Editing a minibinder against a TerB family tellurite resistance protein

The target is a TerB family tellurite resistance protein from Sphingobacteriaceae: MLKRDSLTAQMQQLSHTLAKVKRLIIEDHEPKALEEVIYTLEHYYGTSQKALVAISTDVFMDQIREQAYKAEELNMLAAFLDELAGLNDDEETRKNLWAKVIALYDFIEEEFQTLSFDHIARRNILVRALGME

The starting minibinder is: SLTYEDVADDLEKYKDVIGDPELVKILEKVVKIYIRRGEPAEVIREKLKKIVKYVKENGANRQKILEMLRQ

The two are predicted to dock like this:
Amino acid sequence: MLKRDSLTAQMQQLSHTLAKVKRLIIEDHEPKALEEVIYTLEHYYGTSQKALVAISTDVFMDQIREQAYKAEELNMLAAFLDELAGLNDDEETRKNLWAKVIALYDFIEEEFQTLSFDHIARRNILVRALGME
Amino acid sequence: SLTYEDVADDLEKYKDVIGDPELVKILEKVVKIYIRRGEPAEVIREKLKKIVKYVKENGANRQKILEMLRQ
């Protein structure tokens, strides 16, 4: 019996969950995909869609700066928020969450001096979609 | 510039080429997913062109086409 999981094991779990979410969406199982995203946000990150939408991006990032998340944890958070946004039909909710994804990627690059090609490309798509060019 | 309506028009034209109603339904759903994700219309158009080319050359293979769309 393991009393504690390593960060590596936790990130492997989240990565597996993210892959499952993406698969469920393609297979037209969006309610199940949403359940997985919500569960992850609540149980790993201590937040919810309602909580996220209720605060500005600036307030959200202040909260992020107060946490001691590693780069890997923030990358996964951004990915789950992006999936949550894509599961929403409400445009304003999508835009609210996309703004937070952009802010997370900017913070990760600034704080850890790393950002993958895929994340740079995704950030640029979202910036364009929000009209922030 | 290219709009999401232009992409929908493209897909309508491709229905005859694809010829598989189930596969057409999958493509319509995936295009909706890409639009909801904010993908630029030109990117979606290029993905559809690659899929149509694949179908013309190899026939409709549902699993392979889903892989091409997930890229």

Every structure and binding change here is a computational prediction, unconfirmed by measurement.

Step 1 is R37H+E42M. Binder R37 forms salt bridges with target D82 and E83, and its backbone hydrogen-bonds to target R122. Binder E42 pairs with target R128. The combination is likely a major setback. No reliable complex emerges, plausibly because neither replacement preserves the charge pairing.

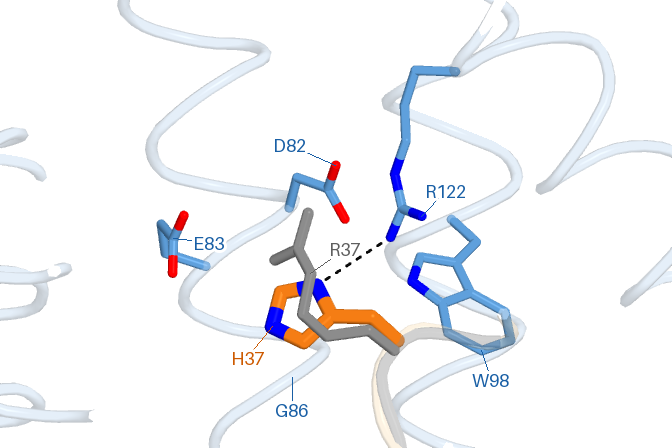
R37H (old side chain gray, new orange), with target D82, E83 and R122 in blue. Throughout, dashed lines are the polar contacts of just the one model drawn; the text goes by what most predictions agree on, which may be fewer bonds.

Step 2 is K29I+R36P+R37Q+R70D. Besides R37, this changes binder K29, paired with target D28; R36, paired with target E30 and D89; and R70, resting on target I26. Modeling suggests a large loss of affinity. The binder has no dependable placement, and both the lost charges and a proline in helix 2 could contribute.

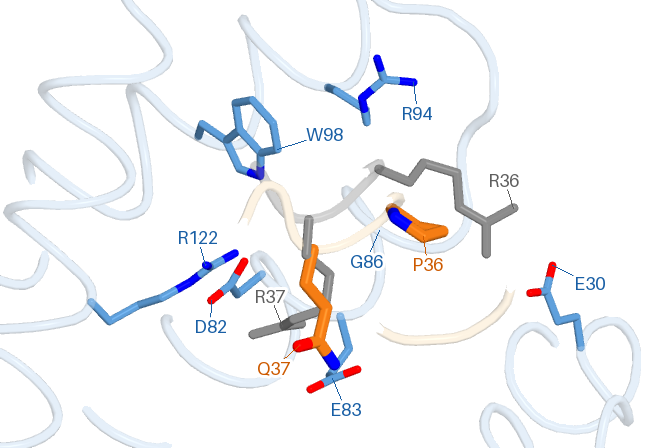
R36P+R37Q overlaid on the earlier pose, with target E30, D82 and E83.

Step 3 is R37K+G38E+E39D+R70T. In the binder loop after R37, G38 grazes target W98, I125 and A129, while E39 pairs with target R122. The predicted grip is much looser. With no convincing complex, the cause is unclear, but keeping the charges at 37 and 39 is not enough here.

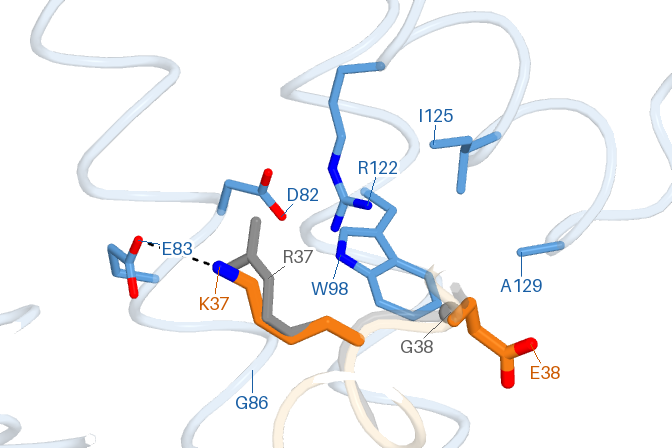
R37K+G38E, with target D82, E83, W98 and R122.

Step 4 is G38A, adding a methyl group where the binder loop only skims target W98. It greatly improves predicted binding and becomes the incumbent. A38 now packs against that tryptophan, and binder V30 meets target I26. The methyl probably fills a small hydrophobic gap and may also stiffen the loop.

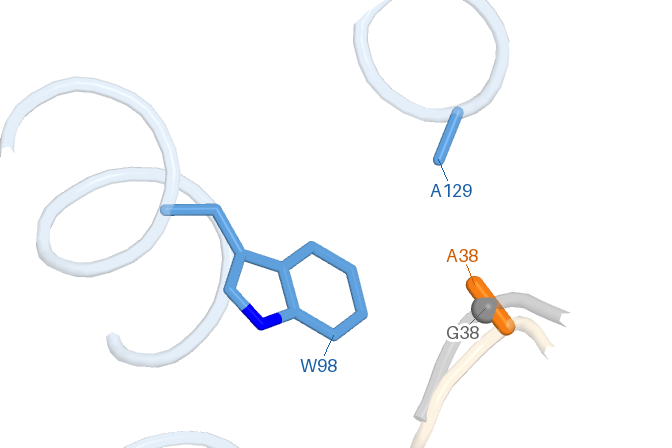
G38A, with target W98 and A129.

Step 5 is R37N, replacing the arginine that reaches target D82 and E83. Predicted affinity decreases sharply, and no trustworthy complex remains. This edit isolates binder position 37, where a short, neutral amide presumably cannot replace a long cation reaching toward carboxylates.

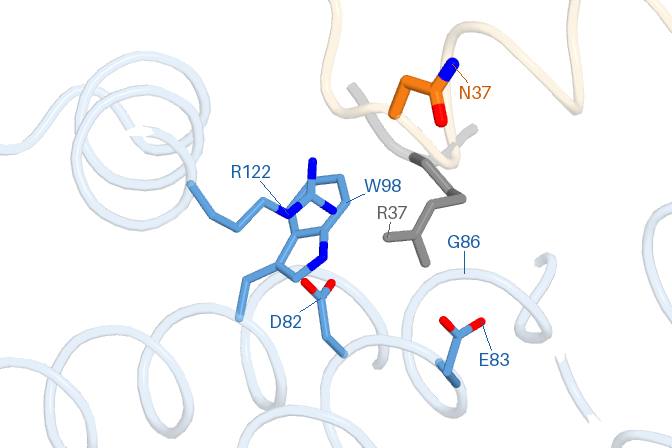
R37N, with target D82, E83 and R122.

Step 6 is L66V, at a helix 4 leucine that brushes target I26. It is likely a setback. Yet binder V66 and L69 both pack against target I26, and binder K29 gains a salt bridge to target E30, so the contacts do not explain the loss.

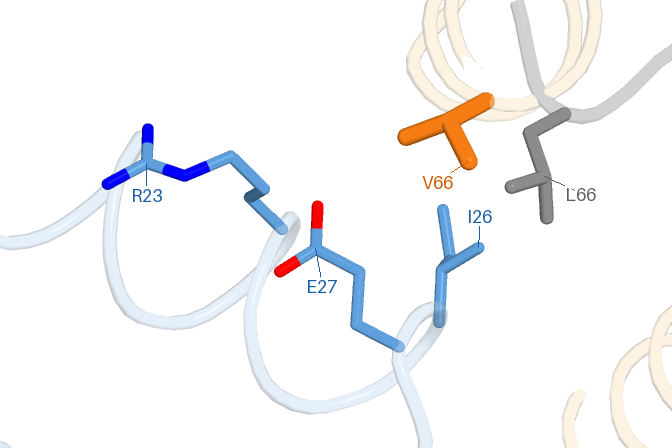
L66V, with target R23, I26 and E27.

Step 7 is R36H+A38F. Beyond its salt bridges, binder R36 hydrogen-bonds to target G86 and R94, while A38 sits on target W98. In the model, the binder loses considerable affinity. H36 holds target R94 and F38 covers target W98 and A129, but position 36's salt bridges vanish. Binder R37 trades target D82 for E30, and binder E39 releases target R122. Extra packing apparently cannot repay the disrupted charge network.

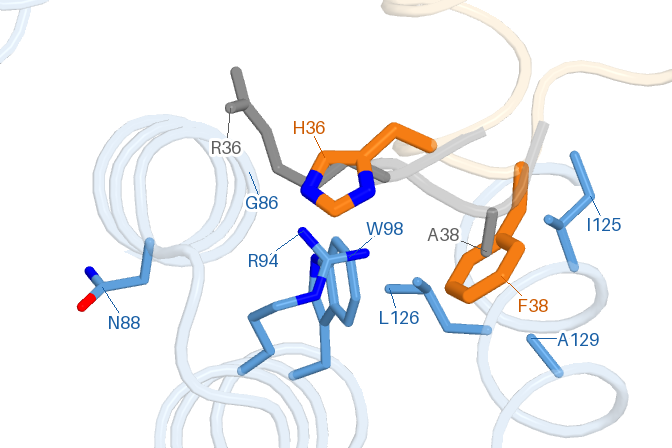
R36H+A38F, with target R94, W98 and A129.

Step 8 is K29T+I33M+E39Y+L66F. The old residues touch target D28, I25, R122 and, faintly, I26, respectively. The computed grip is far looser. T29 and M33 keep their packing and F66 lies against target R23 and I26, but the salt bridges to target D28, R122 and D82 disappear, which may account for the drop.

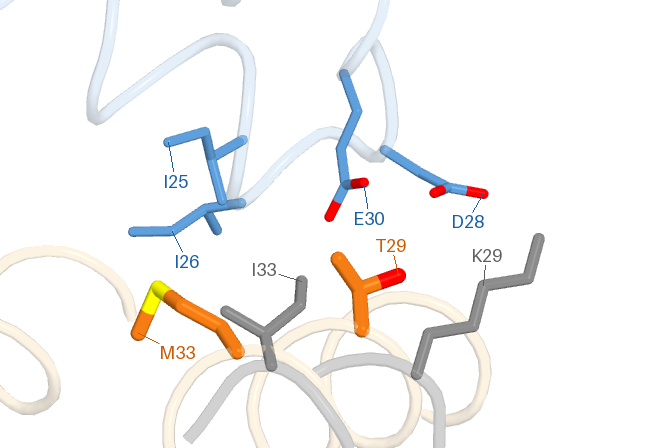
K29T+I33M, with target I25 and D28.

Step 9 is R36N+R37N+E39D+L66F, changing both acid-binding arginines, the partner of target R122 and the leucine near target I26. The set severely weakens predicted binding. No clear binding mode is found, consistent with the damage from R37N alone.

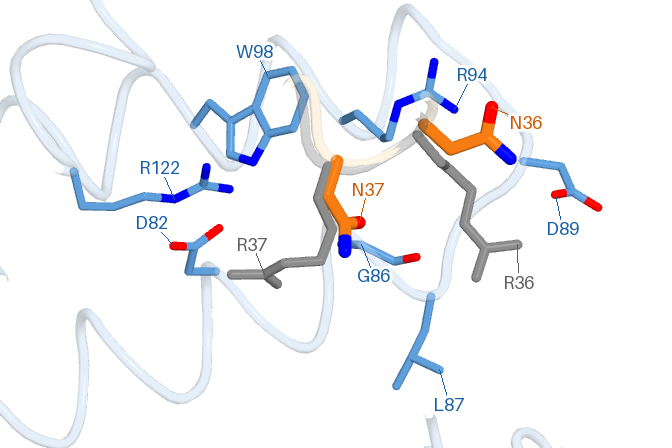
R36N+R37N overlaid on the earlier pose, with target D82, D89 and R94.

Step 10 is Y34F+R37N+A41N+K50A. Of these binder residues, only R37 has steady contacts, including target D82 and E83. Expected affinity falls steeply. N37 keeps just its backbone bond to target R122, and binder R36 loses its backbone bond to target R94. R37N could suffice to explain this, leaving the other edits hard to judge.

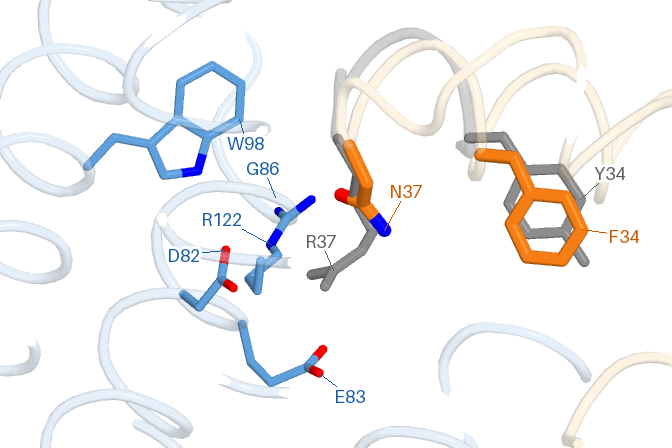
R37N+Y34F, with target D82, E83 and R122.

Step 11 is I26H+Y34F, at two helix 2 positions with no lasting target contact. The pair is likely an improvement and joins the incumbent. Binder H26 hydrogen-bonds to the backbone of target I26 and leans on target E27. Binder F34, L66 and L69 gather around target I26. The new bond and the hydrophobic cluster may both help, though neither edit is tested alone.

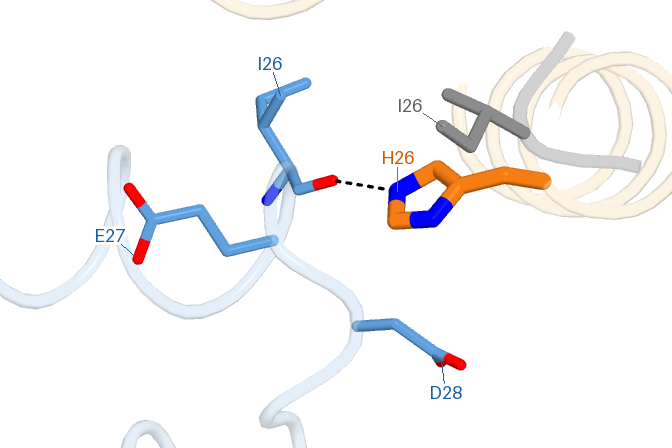
Binder I26H, with target I26, E27 and D28.

Step 12 is H26M+R36S, replacing that histidine and the arginine bridging target E30 and D89. Modeling indicates a heavy loss of affinity. M26 makes no stable contact, and S36 only grazes target G86, R94 and W98. Methionine lacks histidine's hydrogen-bond donor and serine is short and uncharged, so both probably cost something.

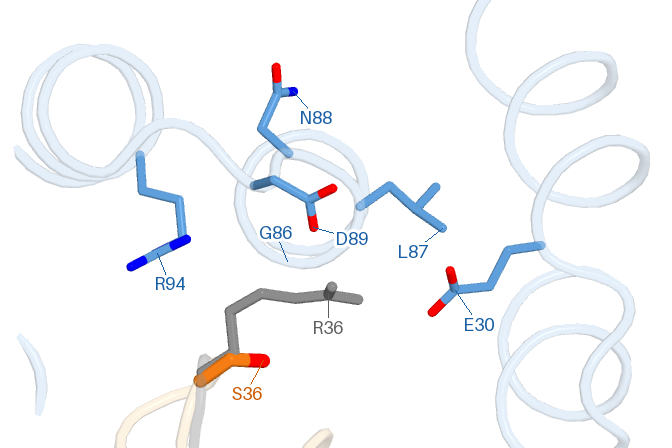
R36S, with target E30, G86, D89 and R94.

Step 13 is K25E+I51V+R62K+I65V, all at binder positions without persistent target contacts. The predicted grip is tighter, and all four edits carry forward. The new residues also stay off the target, although binder L66 gains packing against target E27. An indirect adjustment of the helices is possible, but the contacts explain little.

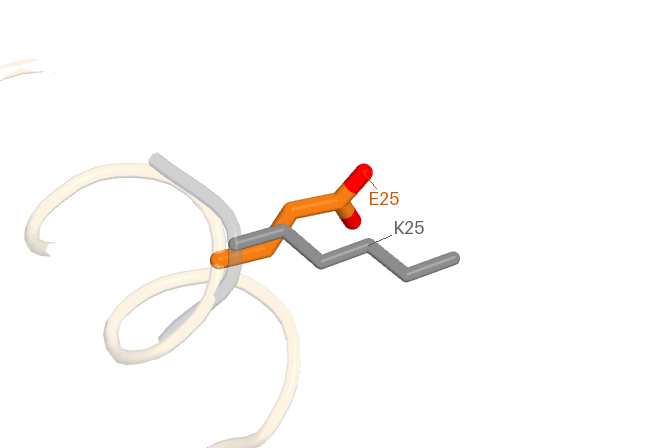
K25E, with no target residue near enough to draw.

Step 14 is R36E+R37V+A38L+R70E. The central arginines engage the target's acids, binder A38 touches target W98, and binder R70 rests on target R23 and I26. These edits greatly weaken modeled binding. The binder docks differently, with V37 on target L18, A19 and K22, L38 on target S15, H16 and A19, and E70 paired with target R23. E36 finds no partner. The acidic patch presumably no longer attracts this segment.

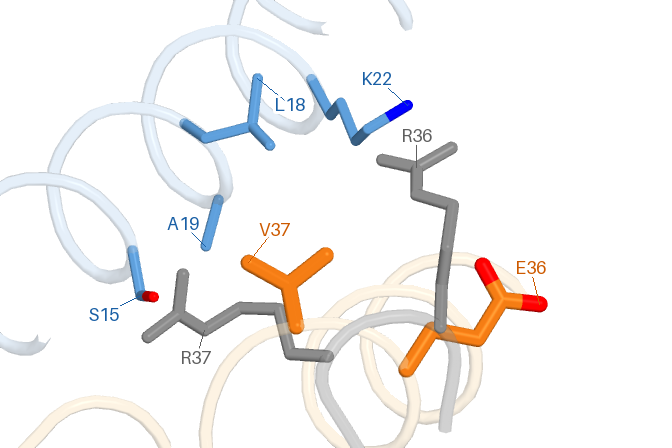
R37V+R36E, with the old binder overlaid on the new pose beside target S15, L18, A19 and K22.

Step 15 is I33M+R37G. Binder I33 lies on target I25, and R37 bridges target D82 and E83. Predicted affinity decreases. M33 adds contact with target E30, and the backbones of G37 and A38 bond to target R122, but the salt bridges from binder positions 37 and 39 are gone. The added contacts may explain why this loss is milder than in other R37 variants.

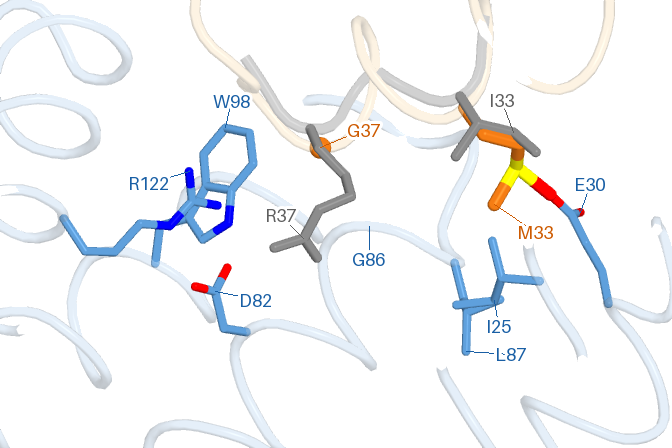
R37G+I33M, with target I25, E30, D82 and R122.

Step 16 is L69I, at a leucine packed against target I26. It is likely a wash, and the incumbent keeps leucine. I69 only skims target I26 and binder L66 leaves target E27, while binder V30 gains contact with target I26. These small shifts may cancel.

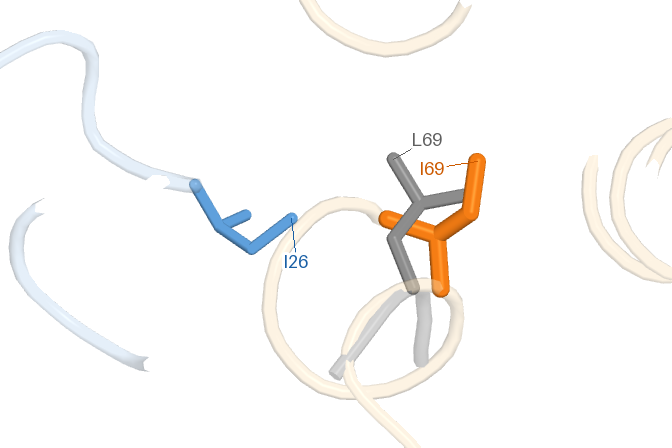
L69I, with target I26.

Step 17 is K29R+R37T+A38E+Q63R. The old residues meet target D28, the D82/E83 pair, W98 and, lightly, E27, respectively. Modeling suggests much lower affinity, with no credible docking. Losing R37 while putting a carboxylate beside the target's tryptophan is a plausible cause.

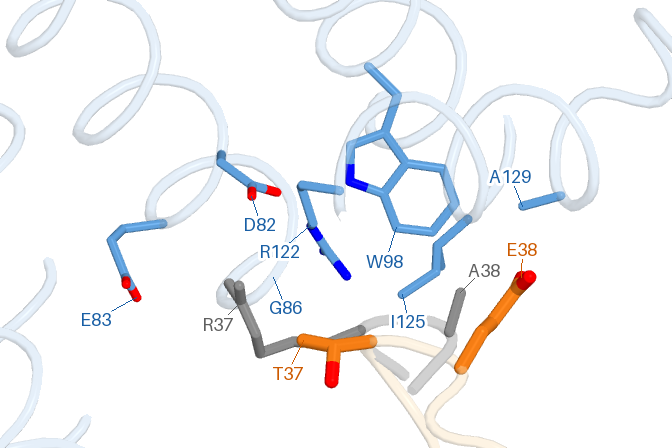
R37T+A38E, with target D82, E83 and W98.

Step 18 is V30N+F34M+R36A+R37K. Binder V30 brushes target I26, F34 packs against it, and the arginines hold the target's acids. The expected grip is far looser, and the binder's placement is uncertain. One lysine probably cannot cover for both arginines, though the other edits may also hurt.

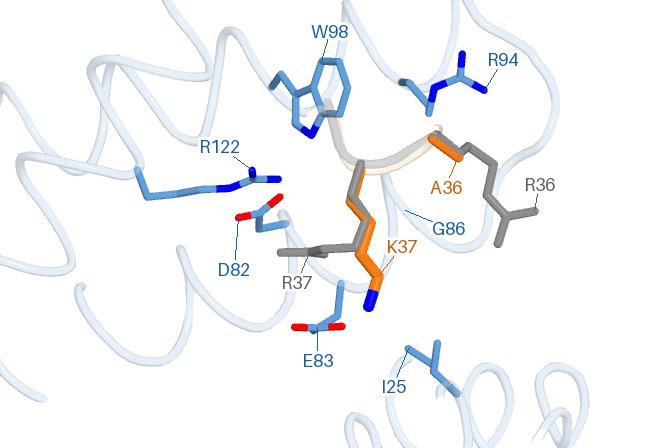
R36A+R37K overlaid on the earlier pose, with target D82, E83 and R94.

Step 19 is H26V+V31R+R37N+E39I. Binder H26 bonds to target I26, R37 to target D82 and E83, and E39 to target R122, while V31 has no regular partner. The set strongly weakens predicted binding. No well-defined complex results, plausibly because R37N is compounded by the removal of more polar contacts.

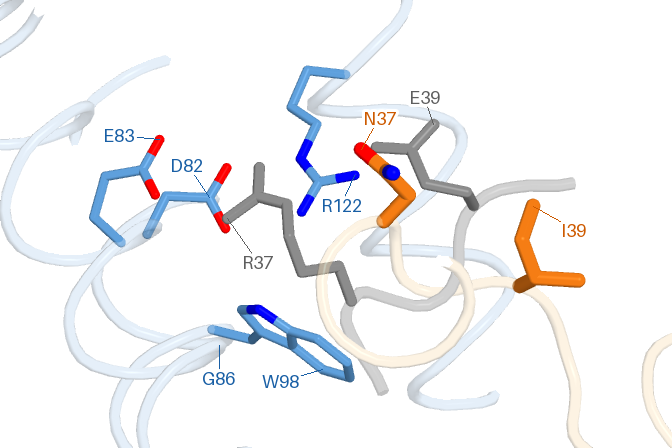
R37N+E39I, with target D82, E83 and R122.

The best design carries K25E+I26H+Y34F+G38A+I51V+R62K+I65V and is predicted to bind far better than the start, with a confidently modeled interface: SLTYEDVADDLEKYKDVIGDPELVEHLEKVVKIFIRRAEPAEVIREKLKKVVKYVKENGANKQKVLEMLRQ

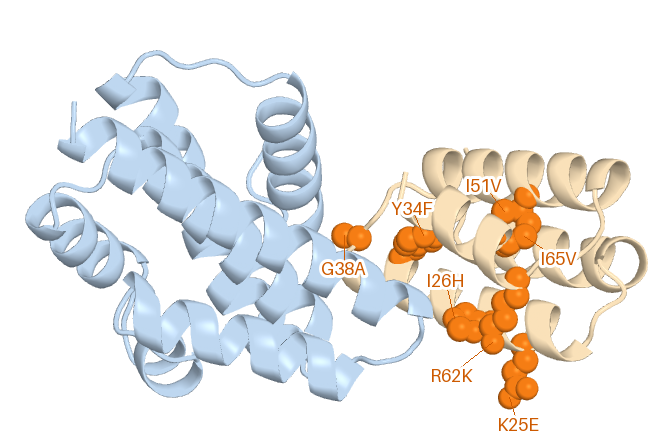
The final complex, with the target pale blue, the binder pale orange and side chains that differ from the start as orange spheres.

The predictions favor arginines at binder positions 36 and 37, the first reaching target E30 and D89 and the second target D82 and E83. Every variant replacing either fares worse, although only 37 is edited alone. Next door they favor alanine at 38 against target W98, the clearest single gain. Larger residues there appear only in losing combinations that also remove an arginine.

Around target I25 and I26, the favored design offers hydrophobic I33, F34, L66 and L69, additional packing from R70, and a histidine at 26 that bonds to the target backbone. It also keeps binder K29 opposite target D28, binder E39 opposite target R122 and binder P40 on target I125. The models argue against shortening binder L66 to valine, neutralizing or reversing the central charges, and trading salt bridges for hydrophobic bulk.